Mutations in an antibody Fv designed against the enamine deaminase RidA

Target, RidA from Streptomycetaceae: MSRELIVRGKVPGYRYSPGVVVGDTAYLAGHFGVDGEGKLVADDVAGQGRRALENMGATLAAAGMRLGDVVSMRVWLTTYDDMPAFDAVYGEFFATDPPARTAFMVQRLPLGAAVELDAIAVRDSAEVKARLA

Starting Fv: VH: DVQLQESGPSLVKPSQTLSLTCSVTGDDIAYDRYSWIRKFPGNRLEYMGFVFPKDNTLYNPSLKSRISITRDTSKNQYYLDLNSVTTEDTATYYCANRSFQYWGQGTLVTVSA VL: DIVLTQSPATLSVTPGNSVSLSCRASQSISILLHWYQQKSHESPRLLIKYATILRSGIPSRFSGSGSGTDFTLSINSVETEDFGMYFCQQNHDGKRTFGGGTKLEIK

Backbone model:
Amino acid sequence: MSRELIVRGKVPGYRYSPGVVVGDTAYLAGHFGVDGEGKLVADDVAGQGRRALENMGATLAAAGMRLGDVVSMRVWLTTYDDMPAFDAVYGEFFATDPPARTAFMVQRLPLGAAVELDAIAVRDSAEVKARLA
Amino acid sequence: DVQLQESGPSLVKPSQTLSLTCSVTGDDIAYDRYSWIRKFPGNRLEYMGFVFPKDNTLYNPSLKSRISITRDTSKNQYYLDLNSVTTEDTATYYCANRSFQYWGQGTLVTVSA
Amino acid sequence: DIVLTQSPATLSVTPGNSVSLSCRASQSISILLHWYQQKSHESPRLLIKYATILRSGIPSRFSGSGSGTDFTLSINSVETEDFGMYFCQQNHDGKRTFGGGTKLEIK
């Protein structure tokens, strides 16, 4: 099996791919609320989280996928006090049938960021086939 | 405990540059974001902007062409420069940290001829 | 820009009574609304973040409620040290703005 590299949105000078696709599965690197120059667009978790999700969507679009194809999300925060604000923004993108999610606190994030996101997406997986109990 | 203190001139003439210093103790400014806020006569507050780690800045668009926020991590200080001031820039200027938990005491700057 | 309208502009109260202060946003800001107190000759003090979360060290007589466009700061049994200015602030789109303030004064 070979891999496809997503290069859109890569910050120059760092050793990583914004995403790697193997078959129908995309493995995404950490995403931040940054503009095209790699600068944070807001001073807090809400603005950064919204842009991080938008940036993740753009990374997925380069591989013919969309945020609805995300099946697993990790949320990296620097304080749990930020969780309600992040979750409010997160709900703008994942209102129904959200992906699996893990959130936790780290001491510091790159750029002094308030939030970092990574994800695993599977092509054309957005439609819910069943609700298992 | 984190403490912030503003310093600089209390009187500035129109068309000059207003320059203020925020001195921080109890925290390392290399690892947090610090902001400037001002309060006009009549109690109106305006967020001016901030500086990120690695000297990235984000400014209030209404001030974009006149404002500069910089820092010196070796002195644990950050700075406000506001160019081409007018009497409408008369205000009390505050510095604050990322969470707005810690504020300086504020410094009144009067712009008059 | 998102405009925050605070009402009333001035609120006179006898200590021991309860009050509610209103902040209305020009568009939905979800829960991204913060409340500050500023007493005479002091710096602003963060009371409540994200509409409802009381900051550590703030008395429990303060509480916040609301989401979307309508927000309320409530003070149960106002004490003499509570008199001063109260401001709301939003950060929905990364461009922070403040309300015009409500002055809480002794009746």

The site centred on the target loop from G38 to D44, which presented hydrophobic L40, V41 and A42 beside acidic D43 and D44. Nearby lay a helix running through D81, D82, P84 and A85, and a loop carrying R108, L111 and G112. Binder residues are prefixed H: (heavy) or L: (light), target residues have no prefix, and numbering is sequential along each chain.

All structures and binding changes were computed from predicted interfaces, and none was measured. Each mutant was compared with its parent, the best design up to that point.

The first mutant combined H:Y31I, H:F52Y and L:K49R. In the parent, H:Y31 lay against R108, H:F52 against L40, A42 and D43, and L:K49 formed a salt bridge with D81. Per the model, the set probably left recognition of the target intact, and it was not kept. H:I31 still met R108, while H:Y52 gave up A42 and D43 but hydrogen-bonded to the L40 backbone. L:R49 only grazed D81, and H:R33 gained a hydrogen bond to the G112 backbone. Gains and losses may have cancelled.

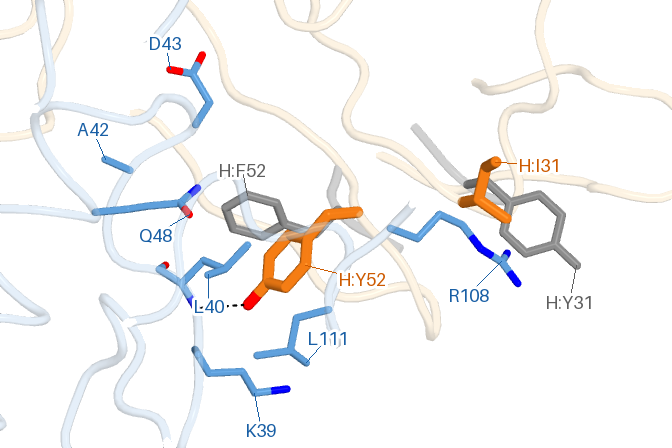
H:F52Y and H:Y31I near L40, A42, D43 and R108, with old side chains in gray, new ones in orange and target residues in blue. Each close-up shows one of several predicted models, with close polar atoms joined by dashes; only those that persist from model to model count as bonds in the text.

L:N91S shortened a CDR-L3 residue that hydrogen-bonded to both D43 and D44. This mutation was expected to raise affinity, and the mutant became the parent. Serine kept only the bond to D44. Elsewhere, H:R98 gained a hydrogen bond to T78, H:P53 reached L111 and L:I31 shifted from A88 to A85, while the H:F50 contact with A42 and the L:H92 backbone bond to R50 disappeared. The smaller polar side chain may have let the Fv settle differently over the acidic loop.

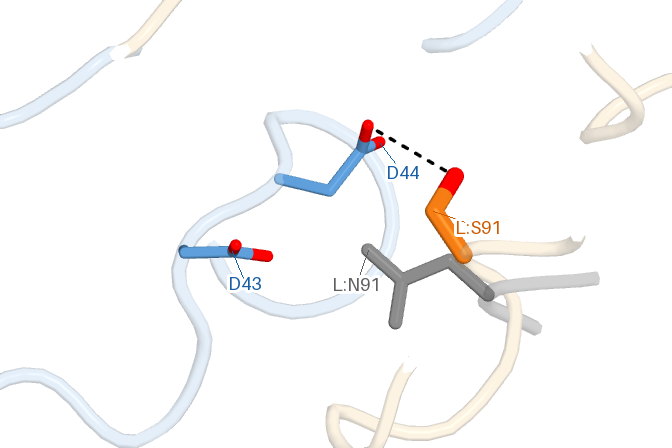
L:N91S beside D43 and D44.

H:L58F put an aromatic ring in place of a CDR-H2 leucine that rested on A42. The predicted hold on the target loosened greatly, and the mutation was dropped. No reliable binding arrangement emerged, so new contacts could not be read. The ring may have been too bulky to fit against the loop.

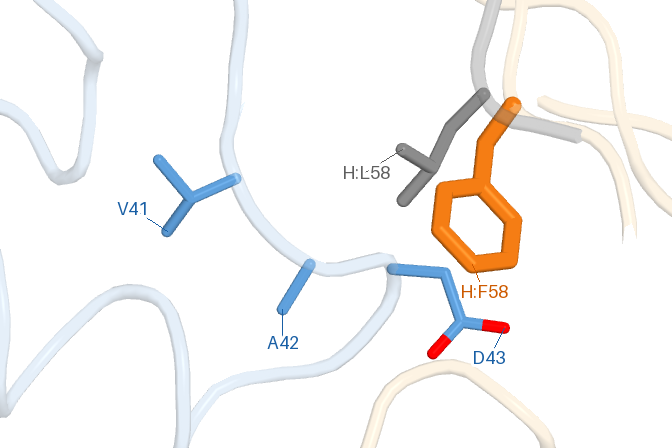
H:L58F with V41, A42 and D43.

L:R55Q removed a positive charge from CDR-L2, at a residue with no consistent target contact. The computed annotation was affinity-neutral, and the parent stayed. Glutamine only brushed D81, which suggested that the position contributed little in this parent.

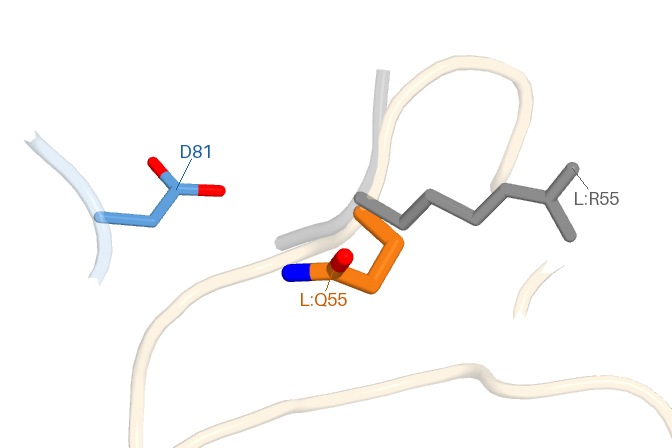
L:R55Q near D81.

H:Y31H replaced the tyrosine lying against R108. According to the model, recognition was probably unaffected, and the mutation was not carried forward. Histidine kept the contact, and the bond from H:R33 to the G112 backbone appeared again. Together with the earlier isoleucine, this suggested that R108 did not specifically need a tyrosine partner.

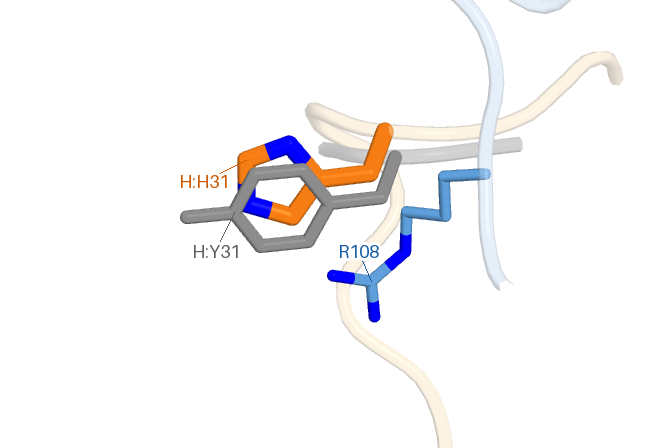
H:Y31H next to R108.

H:F100L changed a CDR-H3 phenylalanine that made only glancing contact with D43. It was expected to leave affinity about the same and was set aside. Leucine made no lasting target contact, H:R33 stopped packing against D43, and H:R98 lost its bond to T78. Those interactions were apparently dispensable at this stage.

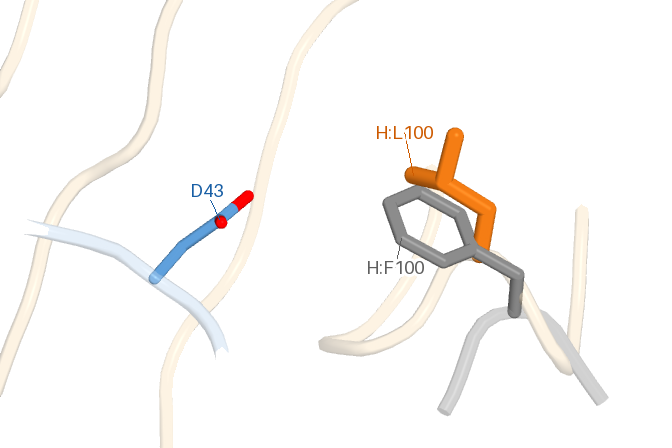
H:F100L and D43.

H:S99D introduced a negative charge at a CDR-H3 position with no regular contact with the target. The modelled hold tightened greatly, and this mutant became the parent. Aspartate did not engage the target either. The only added contact was the bond from H:R33 to the G112 backbone, which had also appeared in two neutral mutants, so the contacts did not explain the gain. An indirect effect on loop shape or neighbouring arginines was possible.

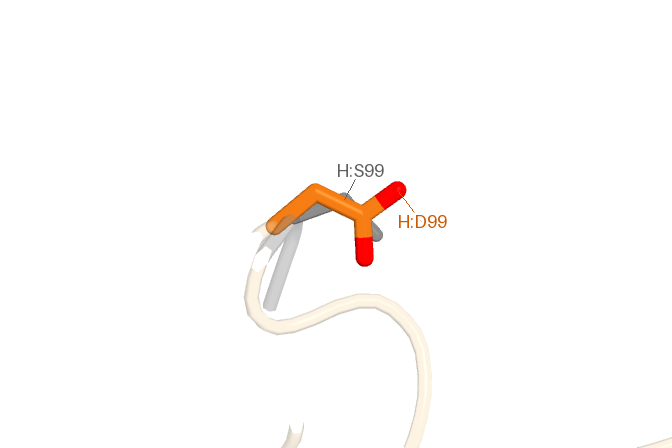
H:S99D, with no target residue close enough to be drawn.

H:Y31D, H:L58H and L:S91F were made together. H:Y31 had touched R108, H:L58 now lay along V41, A42 and D43, and L:S91 hydrogen-bonded to D44. The predicted annotation was affinity-reducing, and the parent was retained. H:D31 stayed against R108 without forming a salt bridge. H:H58 traded the leucine's packing for a bond to the V41 backbone, L:F91 touched D44 but could not hydrogen-bond to it, and L:R96 stopped packing against D43. A poorer fit along the loop was a plausible cause, though no single mutation could be blamed.

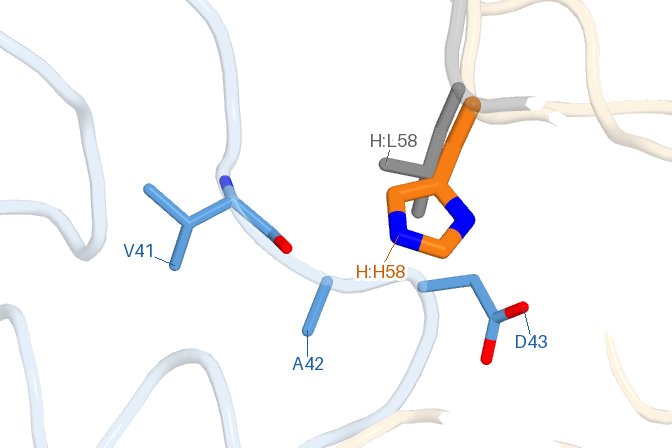
H:L58H alongside V41, A42 and D43.

The next mutant carried H:D28Q, H:Y31P and L:I31Y. H:D28 had been at the fringe of R108, H:Y31 against it, and L:I31 on P84 and A85. Per the model, the combination probably impaired recognition severely, and it was discarded. The complex could not be modelled with confidence. Proline might have distorted CDR-H1, or tyrosine might have crowded the target helix, but these effects were not separated.

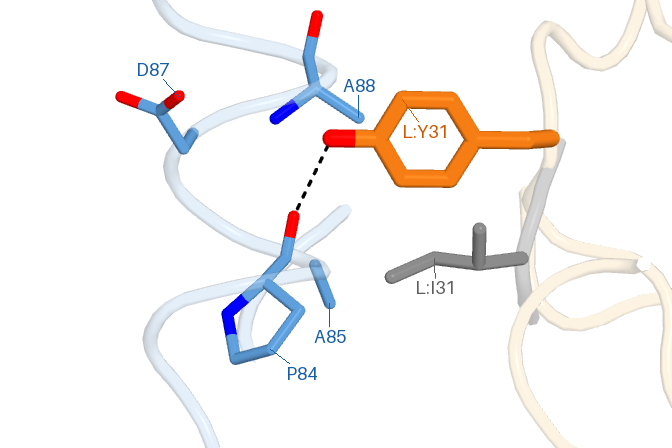
L:I31Y facing P84, A85, D87 and A88.

H:D32T, H:L58I and L:I31P altered a residue that skimmed G112, the leucine along V41 to D43, and the isoleucine on P84 and A85, respectively. Together they were expected to lower affinity sharply, and none was kept. The model found no dependable placement for the Fv. Branching nearer the backbone at H:58 or a proline in CDR-L1 could each have spoiled a hydrophobic fit, and a role for H:D32T was not excluded.

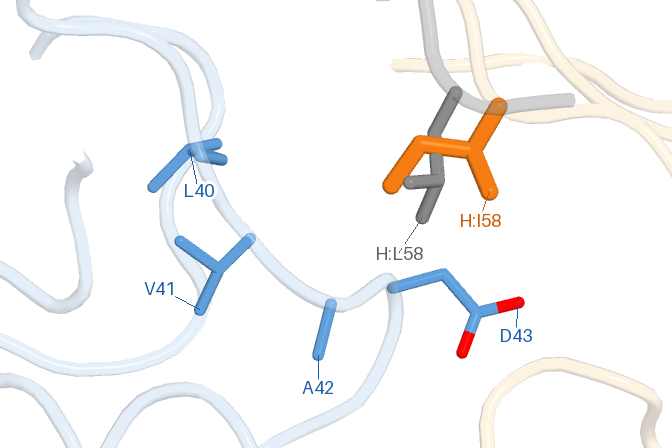
H:L58I with L40, V41, A42 and D43.

H:L58P changed only the leucine lying along V41, A42 and D43. The computed hold loosened greatly, leaving the parent in place. Again no trustworthy complex was obtained. Proline has less reach and no backbone NH, so it may have disturbed both the packing and the local strand. With phenylalanine also costly on its own, the position seemed to depend on leucine's shape more than on hydrophobicity alone.

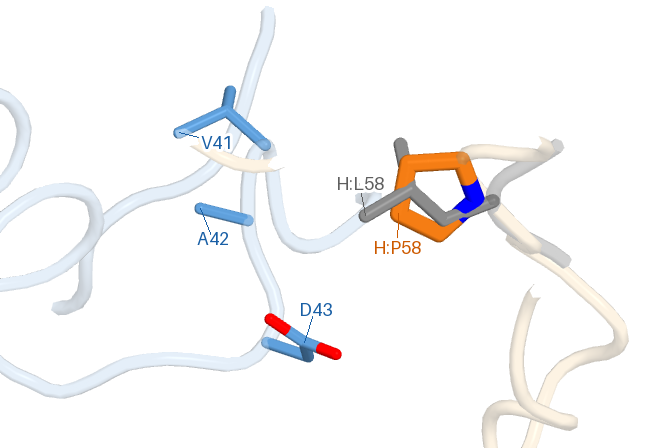
H:L58P near V41, A42 and D43.

H:Y34W, H:F52G and L:G94N came as one mutant. Of the old residues, only H:F52 touched the target consistently, at L40 and D43. The predicted annotation was affinity-enhancing, and all three passed into the new parent. H:W34 and H:G52 made no stable target contact, but L:N94 hydrogen-bonded to the backbone of V41 and D43. H:R33 gained a salt bridge with D43 and packing against G112, H:Y47 bonded to D43, and L:Y50 lost its bond to D82. Removing the ring may have made room for a closer polar network around D43, although credit could not be assigned to any one mutation.

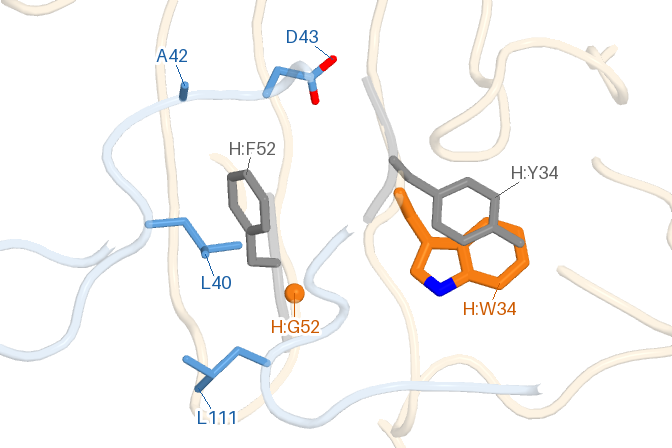
H:F52G and H:Y34W with L40, A42, D43 and L111.

L:Y50L replaced a CDR-L2 tyrosine that hydrogen-bonded to D44 and lay against D44, D81, D82 and A85. In the model, this probably impaired recognition severely, and the tyrosine was retained. Leucine reached only A85. L:S91 lost its bond to D44, L:N94 lost its bond to the D43 backbone, and the L:K49 salt bridge moved from D82 to D81. The ring and hydroxyl probably linked the acidic loop to the helix in a way that a shorter, nonpolar side chain could not.

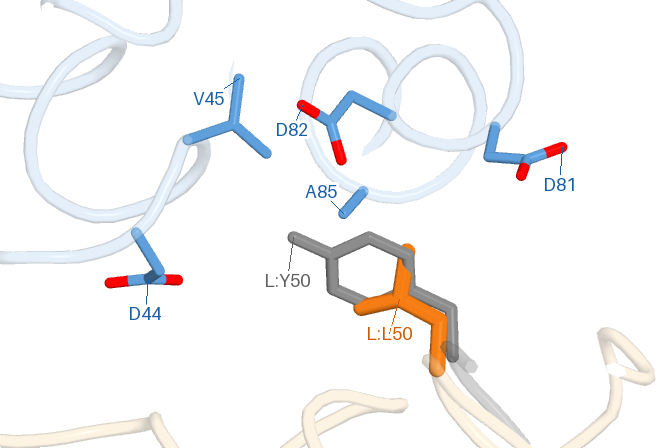
L:Y50L among D44, D81, D82 and A85.

H:R33L replaced a CDR-H1 arginine that formed a salt bridge with D43, bonded to the backbone of D43 and G112, and packed against L40 and G112. It was expected to lower affinity greatly and was not adopted. Leucine touched all three residues but made no polar bonds. H:R98 gained contact with D43 and A114 while losing its bond to the A113 backbone, and H:F50 and H:L58 lost contact with L40 and V41, respectively. Filling the space was apparently no substitute for the charge and hydrogen bonds that joined two target loops.

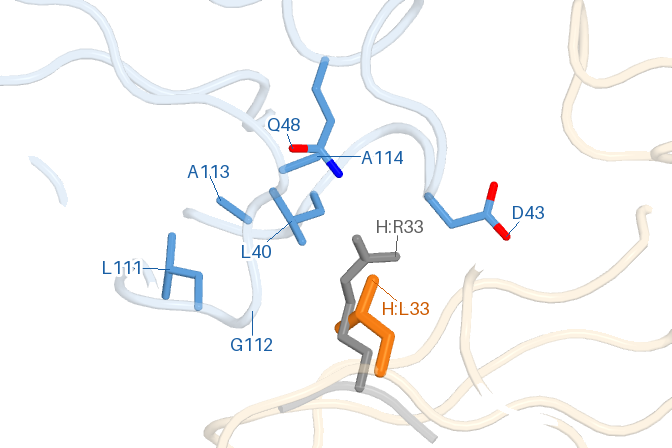
H:R33L with L40, D43, L111 and G112.

The best design carried H:Y34W, H:F52G, H:S99D, L:N91S and L:G94N. It was predicted to bind far better than the start, with a confidently modelled interface.

Final Fv: VH: DVQLQESGPSLVKPSQTLSLTCSVTGDDIAYDRWSWIRKFPGNRLEYMGFVGPKDNTLYNPSLKSRISITRDTSKNQYYLDLNSVTTEDTATYYCANRDFQYWGQGTLVTVSA VL: DIVLTQSPATLSVTPGNSVSLSCRASQSISILLHWYQQKSHESPRLLIKYATILRSGIPSRFSGSGSGTDFTLSINSVETEDFGMYFCQQSHDNKRTFGGGTKLEIK

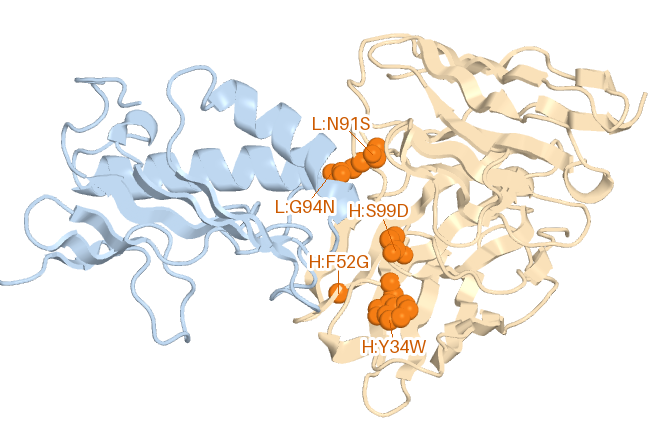
The whole final complex, with the target pale blue, the binder pale orange and side chains that differ from the start as orange spheres.

Overall, the predictions favored surrounding D43 and D44 with positive charge and hydrogen-bond donors. Arginine at H:33 and tyrosine at L:50 had the clearest support, and small polar serine was preferred at L:91. H:Y47, L:N94 and L:R96 completed that network in the final model, while H:R98 bonded to T78 and the backbone of G112 and A113. The V41 and A42 surface favored leucine at H:58. Aspartate at H:99 was strongly favored without touching the target, whereas H:31 tolerated histidine and, in combination, isoleucine.

The predictions argued against nonpolar replacements at H:33 and L:50, and against phenylalanine or proline at H:58. Replacing L:I31, which covered P84 and A85, with tyrosine or proline was also suspect, though both were tested only alongside other mutations.